Redesigning an antibody against a heavy-metal-associated domain protein

Our target is a heavy-metal-associated domain-containing protein from Bacteroidota, or possibly one domain of it: MKLKTLMLLPLLWLFTAAFTPPATETIVIKTTIYCDHCKICETCGELLINQLYNEKGIKNIELDEKAMTIKVVYSTKKTSADKIKQAIAALGYDADEVKAKPEAVAKLGGCCLKK

We start from this antibody Fv, numbered sequentially along each chain: VH: EVQLEESGPELVRPGTSVKISCKASGYDFTGINMGWVKQRPGHGFEWIGDIFPLNGNTTNNEKFRGKAILTADTSSSTAYMQLSSLTSEDSAVYFCARMDYDIGAMAYWGQGTSVTVSS VL: DIVLTQAAFSNPVTLGASASISCRSSKSLVNFFGITLLYWYLQKPGQSPQLLIYQASKLFSGAPDRFSGSGSGTDFTLRISRVEAEDVGVYYCAQHRGRVVTFGGGTKLEIK

Here is the predicted structure of the unmutated complex.
């Protein structure tokens, strides 16, 4: 009886600690960058970066067009990895498991589709 | 080599329409944007817009909304610009120009099409 | 729209001398990635424009290497070393930083 009560107190404390996420997180997202020159064309990389900064809680974005990745530093209190991936997909690019929205892909400029 | 051949000079009446052609050769026409530019004496160059021939998507200068319609025929490797409701302000030389994505600008230009709107 | 301003005429130069042509932008032409989207074209009499300089300072393939570009942000200069008779024409700056492509008014090169 006494031993069971002592074990419950540590378990309750562990649940409380699990609710304290980091204030800031970094994620590296695999994406479909269709062009080698997305940093030059206004309708590609710059548009993507500008639209992502409209997401509340974004602190830094780094596009690596050769690695086809987007590195995002964000506030976990204001947004999430899933919200960021959905925002990228809505602009016409895959974001890890989240597929680009077909209607957004159809609106990508020619520079964004040229390899 | 890249070549852009525009249609010949046009002498047209006010209130009518004209369609200018730009036939491309020496590259994959469908995979690269084609731009259109207006040149008038005293007004310099004005960018009208561009078209991506593969899907027909256009980016248009709002100044030319309702004036210029850009199309492309992939089977003939030809881009078109239709100008409507012509006035003396539309008298100009019109160029087609192909983008270069490494450069980020129009690098290859047609010879220009002169349009003269006479009353 | 981004406005590009050029003087209509250059100072007259003698053959073999150097010339400079200026372009001023109403907004910075440096994009988020640090690339300057300013371009120089020459239109010779009766001809189509030809690209000389791209991204402010890079020489376009086939352009004579006596052409050079400099500047940053909003102020740009095209320099022509050893001006030749074939350089006669109007020089335009152009920008692709904005959604609407715009051109300067052009600067006519005058040779004495």
């Amino acid at each position: 009886m006494k031993l069971k009560t002592l074990m419950l107190l540590p378990l309750l404390w562990l649940f409380t600690a699990a609710f304290t996420p980091p204030a800031t997180e970094t994620i590296v997202i695999k994406t479909t960058i269709y062009c080698d020159h997305c940093k030059i064309c206004e309708t590609c990389g710059e548009l993507l970066i500008n639209q992502l900064y409209n997401e509340k809680g974004i602190k830094n974005i780094e596009l690596d067009e050769k690695a086809m990745t987007i590195k995002v530093v964000y506030s976990t209190k204001k947004t999430s990895a899933d919200k960021i991936k959905q925002a990228i997909a809505a602009l016409g690019y895959d974001a890890d498991e989240v597929k680009a929205k077909p209607e957004a892909v159809a609106k990508l400029g020619g520079c964004c589709l040229k390899k | 080599e890249v070549q852009l051949e525009e249609s010949g000079p046009e002498l047209v009446r006010p209130g009518t329409s004209v369609k200018i052609s730009c036939k491309a050769s020496g590259y994959d026409f469908t995979g690269i944007n084609m731009g259109w530019v207006k040149q008038r004496p005293g007004h310099g160059f004005e960018w009208i817009g561009d078209i991506f021939p593969l899907n027909g998507n256009t980016t248009n200068n709002e100044k030319f909304r309702g004036k210029a319609i850009l199309t492309a025929d992939t089977s003939s490797s030809t881009a078109y610009m239709q100008l409507s409701s012509l006035t003396s302000e539309d008298s100009a030389v019109y160029f087609c120009a192909r983008m270069d994505y490494d450069i980020g600008a129009m690098a290859y230009w047609g010879q220009g099409t002169s349009v003269t709107v006479s009353s | 729209d981004i406005v590009l301003t050029q003087a209509a005429f250059s100072n007259p130069v003698t053959l073999g001398a150097s010339a400079s042509i200026s372009c001023r932008s109403s907004k910075s032409l440096v994009n988020f990635f640090g690339i300057t989207l300013l371009y120089w074209y020459l239109q010779k009499p009766g001809q189509s424009p030809q690209l000389l300089i791209y991204q402010a300072s890079k020489l376009f393939s086939g352009a004579p290497d006596r052409f050079s570009g400099s500047g940053s942000g909003t102020d740009f200069t095209l320099r022509i070393s050893r001006v030749e008779a074939e350089d006669v024409g109007v020089y335009y700056c152009a920008q692709h930083r904005g959604r609407v492509v715009t051109f300067g008014g052009g600067t006519k090169l005058e040779i004495k």

All the structures and binding outcomes here are computed, and none has been measured.

The site has two patches. On one, light-chain Phe32, Phe33 and Ile35 cover target Lys39, Ile40, Gly45, Ile49, Tyr53 and Leu63, while light-chain Arg97 pairs with target Glu46. On the other, heavy-chain Phe52 and Tyr101 rest around target Gly110 in a C-terminal helix. Nearby, heavy-chain Asp102 hydrogen-bonds to target His37.

Our first trial combines heavy-chain Y101S and I103S with light-chain F33P. In simulations, this variant is predicted to bind far less favorably than the starting design, which remains the running best. No reliable pose emerges. Serine and proline probably cannot replace the rings lying against target Cys111 and Ile49, respectively.

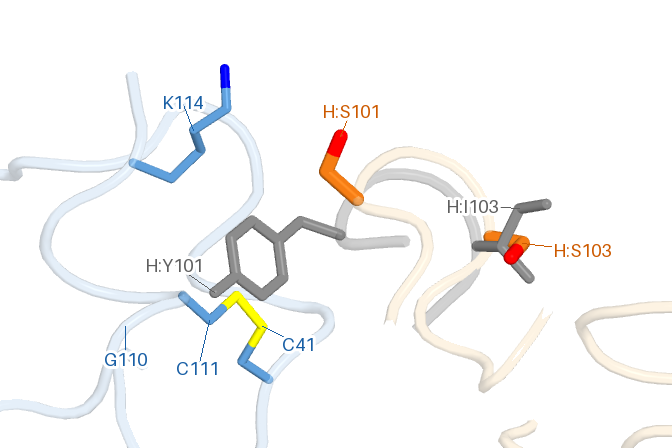
Heavy-chain Y101S and I103S on the earlier pose near target Cys111 and Lys114, with old side chains gray, new ones orange and target residues blue. In every panel, a dashed line is a polar contact in that particular model; the discussion ignores those that don't recur across predictions.

Next come heavy-chain G31Q and G104A with light-chain L37S and R97E. The predicted binding verdict is about neutral, and we keep the starting design. The antibody sits differently, losing its salt bridge to target Glu46, while heavy-chain Gln31 hydrogen-bonds to target Thr24 and Lys59. The gains may offset the losses.

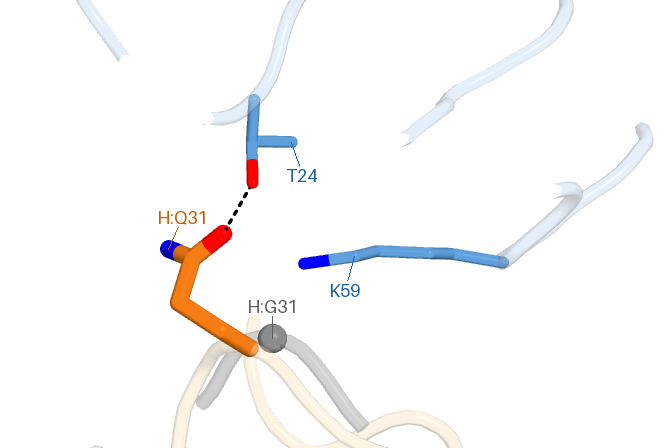
Heavy-chain G31Q near target Thr24 and Lys59, with the old binder laid onto the new pose.

Now take heavy-chain N57V with light-chain F32Y and R97K. By the model's reckoning, this is a stronger binder, and it becomes the running best. Light-chain Tyr32 keeps its ring against target Ile49 and Tyr53, and adds hydrogen bonds to Tyr53 and the target's Ile61 backbone, as a hydroxyl allows. Heavy-chain Val57 trades a hydrogen bond for packing against target Lys107. Together these plausibly outweigh the lost salt bridge to target Glu46.

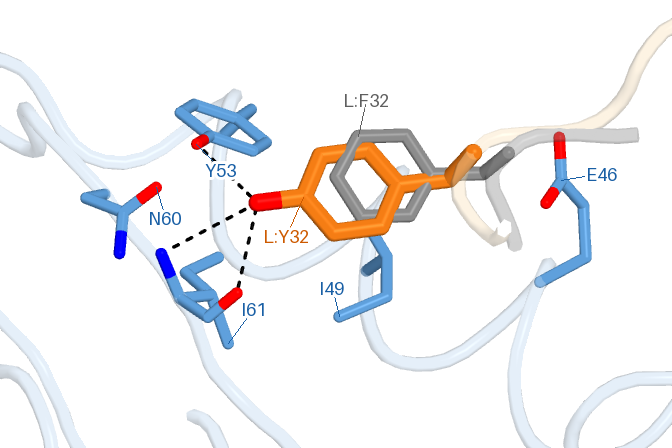
Light-chain F32Y beside target Ile49, Tyr53 and Ile61.

We then try heavy-chain G31D with light-chain I35V and K97Y. This variant should bind far less tightly than the running best. The pose shifts, and although heavy-chain Asp31 pairs with target Lys59, the shorter light-chain Val35 loses hold of target Lys39 and Ile40, which may be costly.

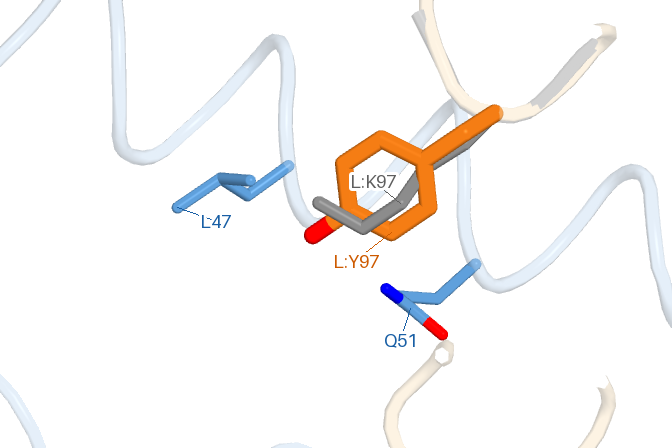
Light-chain K97Y near target Leu47 and Gln51, with the old binder laid onto the new pose.

Following heavy-chain Y101F with light-chain N31H and Q55I, predicted affinity decreases sharply. With no dependable pose, we can only suspect the loss of hydrogen bonds to the target's backbone, from heavy-chain Tyr101 to Cys111 and from light-chain Asn31 to Lys39.

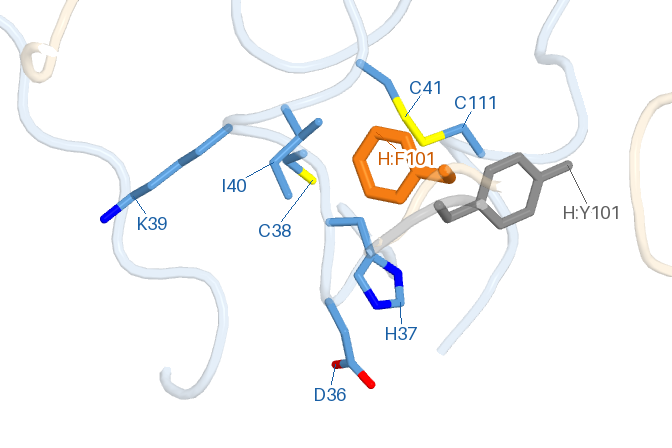
Heavy-chain Y101F on the earlier pose near target His37 and Cys111.

Heavy-chain G31D, L54E and D102W with light-chain R99G make modelled binding stronger, and all four carry forward. Heavy-chain Asp31 and Glu54 both form salt bridges with target Lys114, which their predecessors left largely unattended. Heavy-chain Trp102 exchanges a hydrogen bond to target His37 for packing across target Asp36, His37 and Ile40. Both charge pairing and the broad ring could contribute.

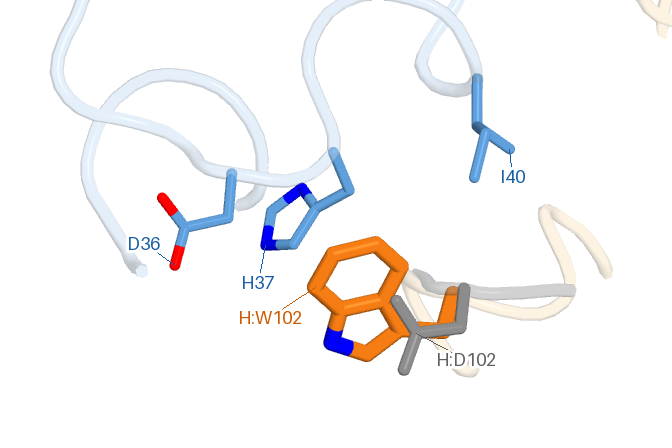
Heavy-chain D102W beside target Asp36, His37 and Ile40.

The next trial brings heavy-chain E54Q with light-chain F33W and L37I. This variant is predicted to bind less favorably than the running best. Neutral glutamine gives up the salt bridge to target Lys114. Light-chain Trp33 and Lys97 both gain contact with target Glu46, apparently without making up the difference.

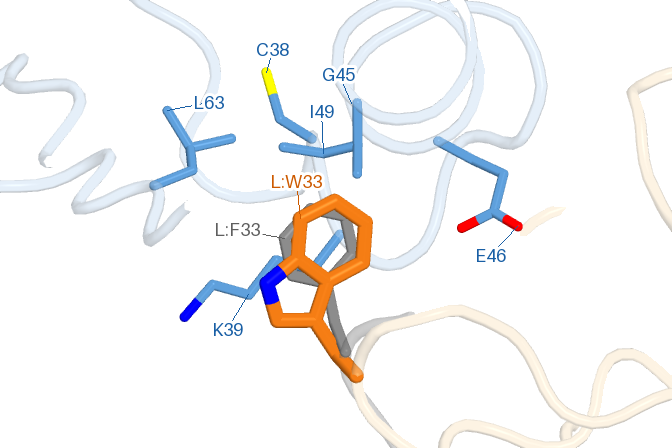
Light-chain F33W among target Lys39, Glu46, Ile49 and Leu63.

Looking at heavy-chain M34I and M99L with light-chain V100P, the computed verdict is roughly neutral, so the running best stands. None of these positions holds a lasting contact with the target, before or after. Light-chain contacts with target Glu42 disappear elsewhere, with little apparent net cost.

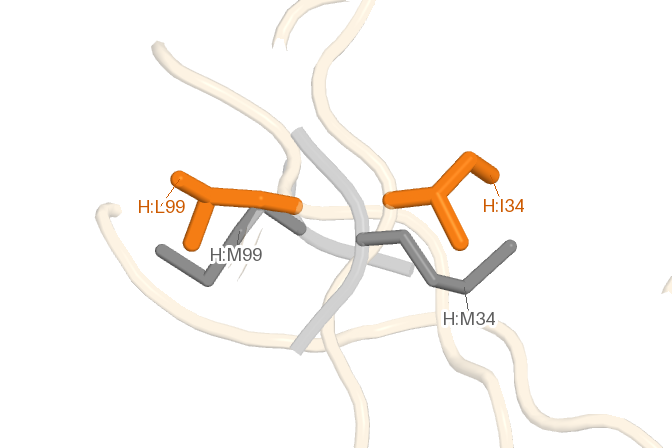
Heavy-chain M34I and M99L, with no target residue close enough to draw.

Consider heavy-chain F52Y, V57A and Y101F. The model reckons this a far weaker binder than the running best. The new tyrosine contacts target Leu113 instead of Lys114, and alanine no longer reaches target Leu108. Heavy-chain Phe101 keeps the same neighbours, so the contacts only partly explain so large a drop.

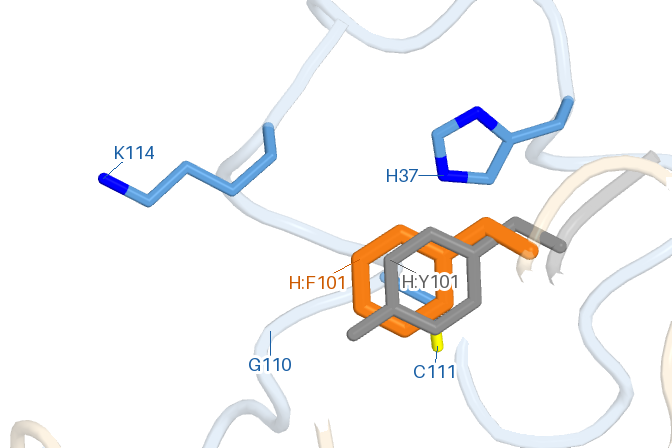
Heavy-chain Y101F beside target His37, Gly110, Cys111 and Lys114.

With heavy-chain T59V and Y101E plus light-chain K97E, the antibody should bind far less tightly. It finds no convincing pose. Glutamate is probably a poor substitute for a ring nestled among target His37, Gly110 and Cys111, even with target Lys114 nearby.

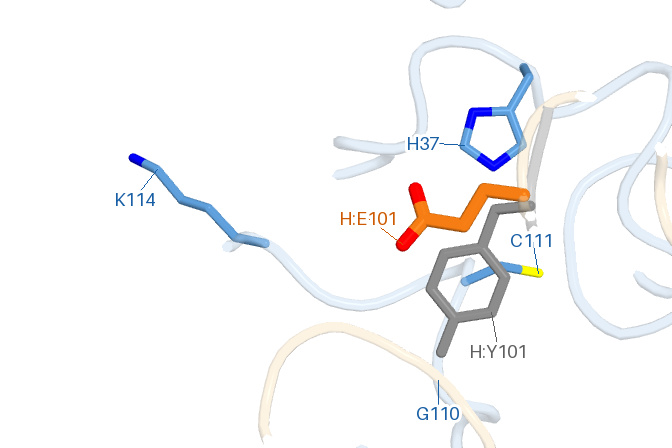
Heavy-chain Y101E near target His37, Gly110, Cys111 and Lys114.

After light-chain N31L, F33L and G98T, computed affinity falls steeply. The pose is uncertain, but leucine cannot make the side-chain hydrogen bonds of light-chain Asn31 to target Lys39 and Glu42. It may also fit less well than light-chain Phe33 against target Gly45, Ile49 and Leu63.

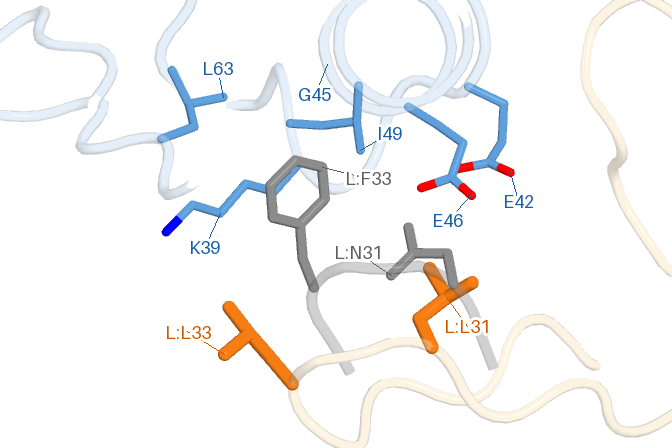
Light-chain F33L and N31L on the earlier pose near target Lys39, Glu42 and Ile49.

Heavy-chain D31G and V57N with light-chain Y32F and G99R, all returns to starting residues, make predicted binding much weaker. Glycine loses a salt bridge to target Lys114. Light-chain Phe32 still lies against target Ile49 and Tyr53, but the hydrogen bonds to target Tyr53 and Ile61 vanish. That supports a role for the hydroxyl without isolating it.

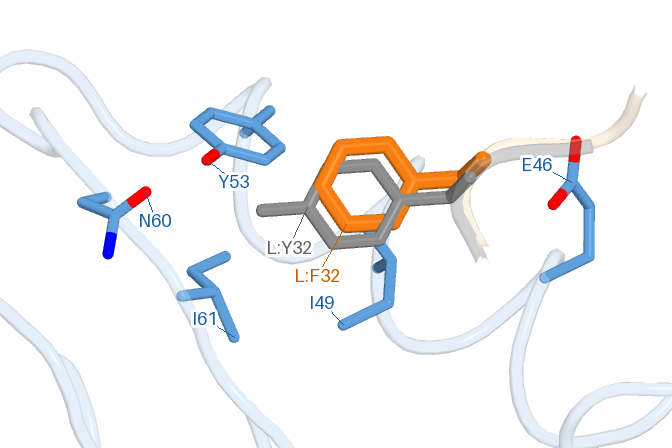
Light-chain Y32F beside target Ile49, Tyr53 and Ile61.

Now we combine heavy-chain D31E, F52S, V57I and Y101E. In simulations, predicted binding is far less favorable than for the running best. There is no trustworthy pose to inspect, but both rings covering target Gly110 are gone. Glycine leaves backbone exposed, a surface that flat rings probably suit.

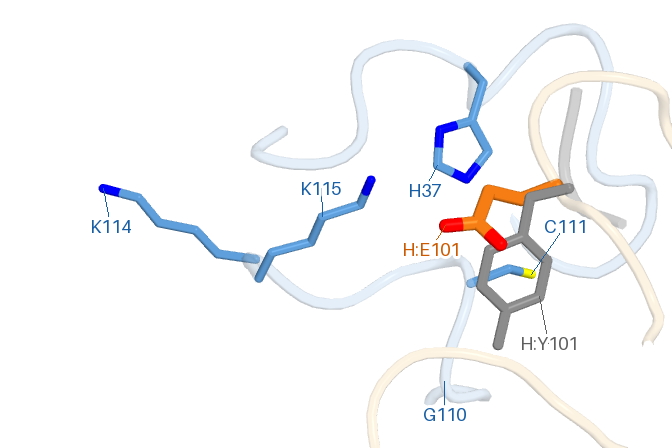
Heavy-chain Y101E near target Gly110, Cys111, Lys114 and Lys115.

For heavy-chain D31L, E54L and W102D, the modelled verdict is unfavorable. Neither leucine engages target Lys114, and heavy-chain Phe52 and Tyr101 lose touch with it too, suggesting that the acids help position it. Heavy-chain Asp102 regains its hydrogen bond to target His37 but covers less surface than tryptophan.

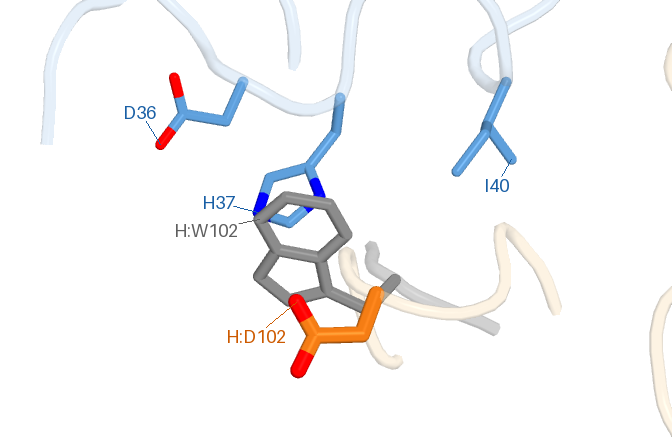
Heavy-chain W102D beside target Asp36, His37 and Ile40.

Following heavy-chain D31E and M99L with light-chain H96Y, predicted affinity increases, giving a new running best. The contacts do not explain why. Heavy-chain Glu31 rests against target Lys114 without the former salt bridge, heavy-chain Leu99 makes no lasting target contact, and light-chain Tyr96, like the histidine, only grazes target Glu42.

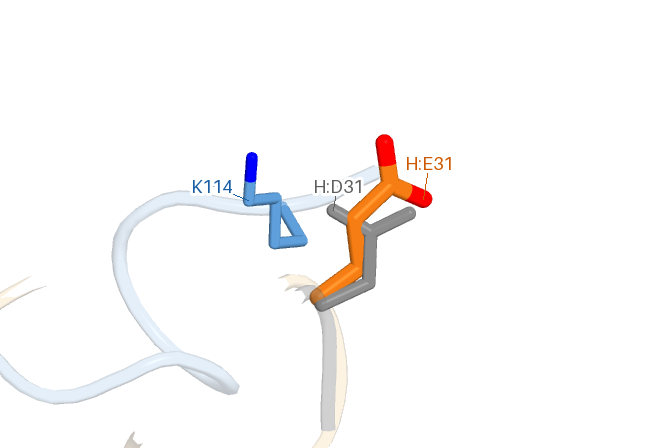
Heavy-chain D31E beside target Lys114.

Then come heavy-chain V57I and Y101I with light-chain G98R. The model rates this a far weaker binder than the running best. Heavy-chain Ile101 misses target Gly110, heavy-chain Ile57 misses target Leu108, and heavy-chain Phe52 loses target Lys114. Light-chain Arg98 keeps its backbone hydrogen bond to target Glu42, so poorer heavy-chain packing seems the likelier cause.

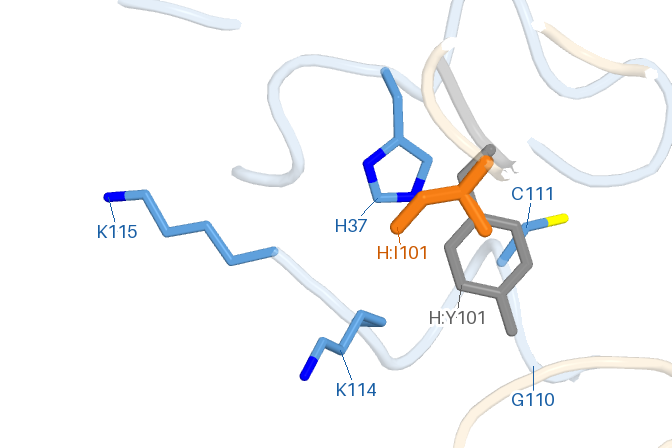
Heavy-chain Y101I near target His37, Gly110, Cys111 and Lys114.

The overall best therefore carries heavy-chain G31E, L54E, N57V, M99L and D102W, with light-chain F32Y, H96Y, R97K and R99G. It is predicted to bind far better than the starting design, through a confidently modelled interface: VH: EVQLEESGPELVRPGTSVKISCKASGYDFTEINMGWVKQRPGHGFEWIGDIFPENGVTTNNEKFRGKAILTADTSSSTAYMQLSSLTSEDSAVYFCARLDYWIGAMAYWGQGTSVTVSS VL: DIVLTQAAFSNPVTLGASASISCRSSKSLVNYFGITLLYWYLQKPGQSPQLLIYQASKLFSGAPDRFSGSGSGTDFTLRISRVEAEDVGVYYCAQYKGGVVTFGGGTKLEIK

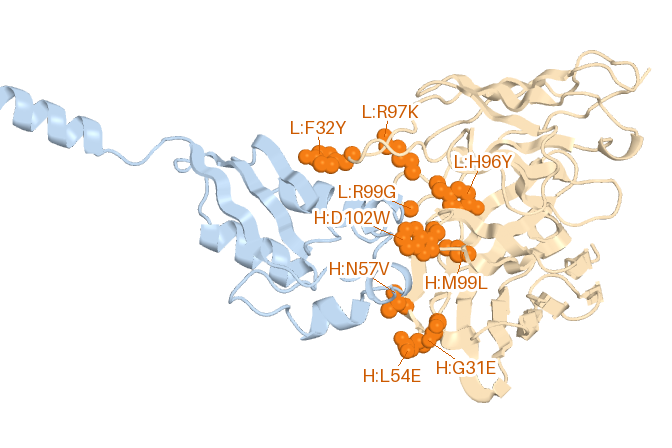
The final complex, with the target pale blue, the binder pale orange and side chains that differ from the start as orange spheres.

So what does this target want? Because the changes came in groups, each preference is an inference. On the heavy chain, the predictions favor the rings of Phe52 and Tyr101 over target Gly110, and Trp102 against target His37. They also favor acids at heavy-chain positions 31 and 54 around target Lys114, and a compact heavy-chain Val57 beside target Lys107 and Leu108.

On the light chain, they favor Tyr32, which both packs and hydrogen-bonds at target Tyr53 and Ile61. Hydrophobic light-chain Phe33 and Ile35 cover the surface around target Ile49 and Ile40, while polar light-chain Asn31 bonds to the target's Lys39 backbone.

The predictions argue against removing those acids or trading the rings for smaller side chains. Above all, they favor keeping heavy-chain Tyr101: every variant that replaces it, even with phenylalanine, is predicted to bind far more weakly.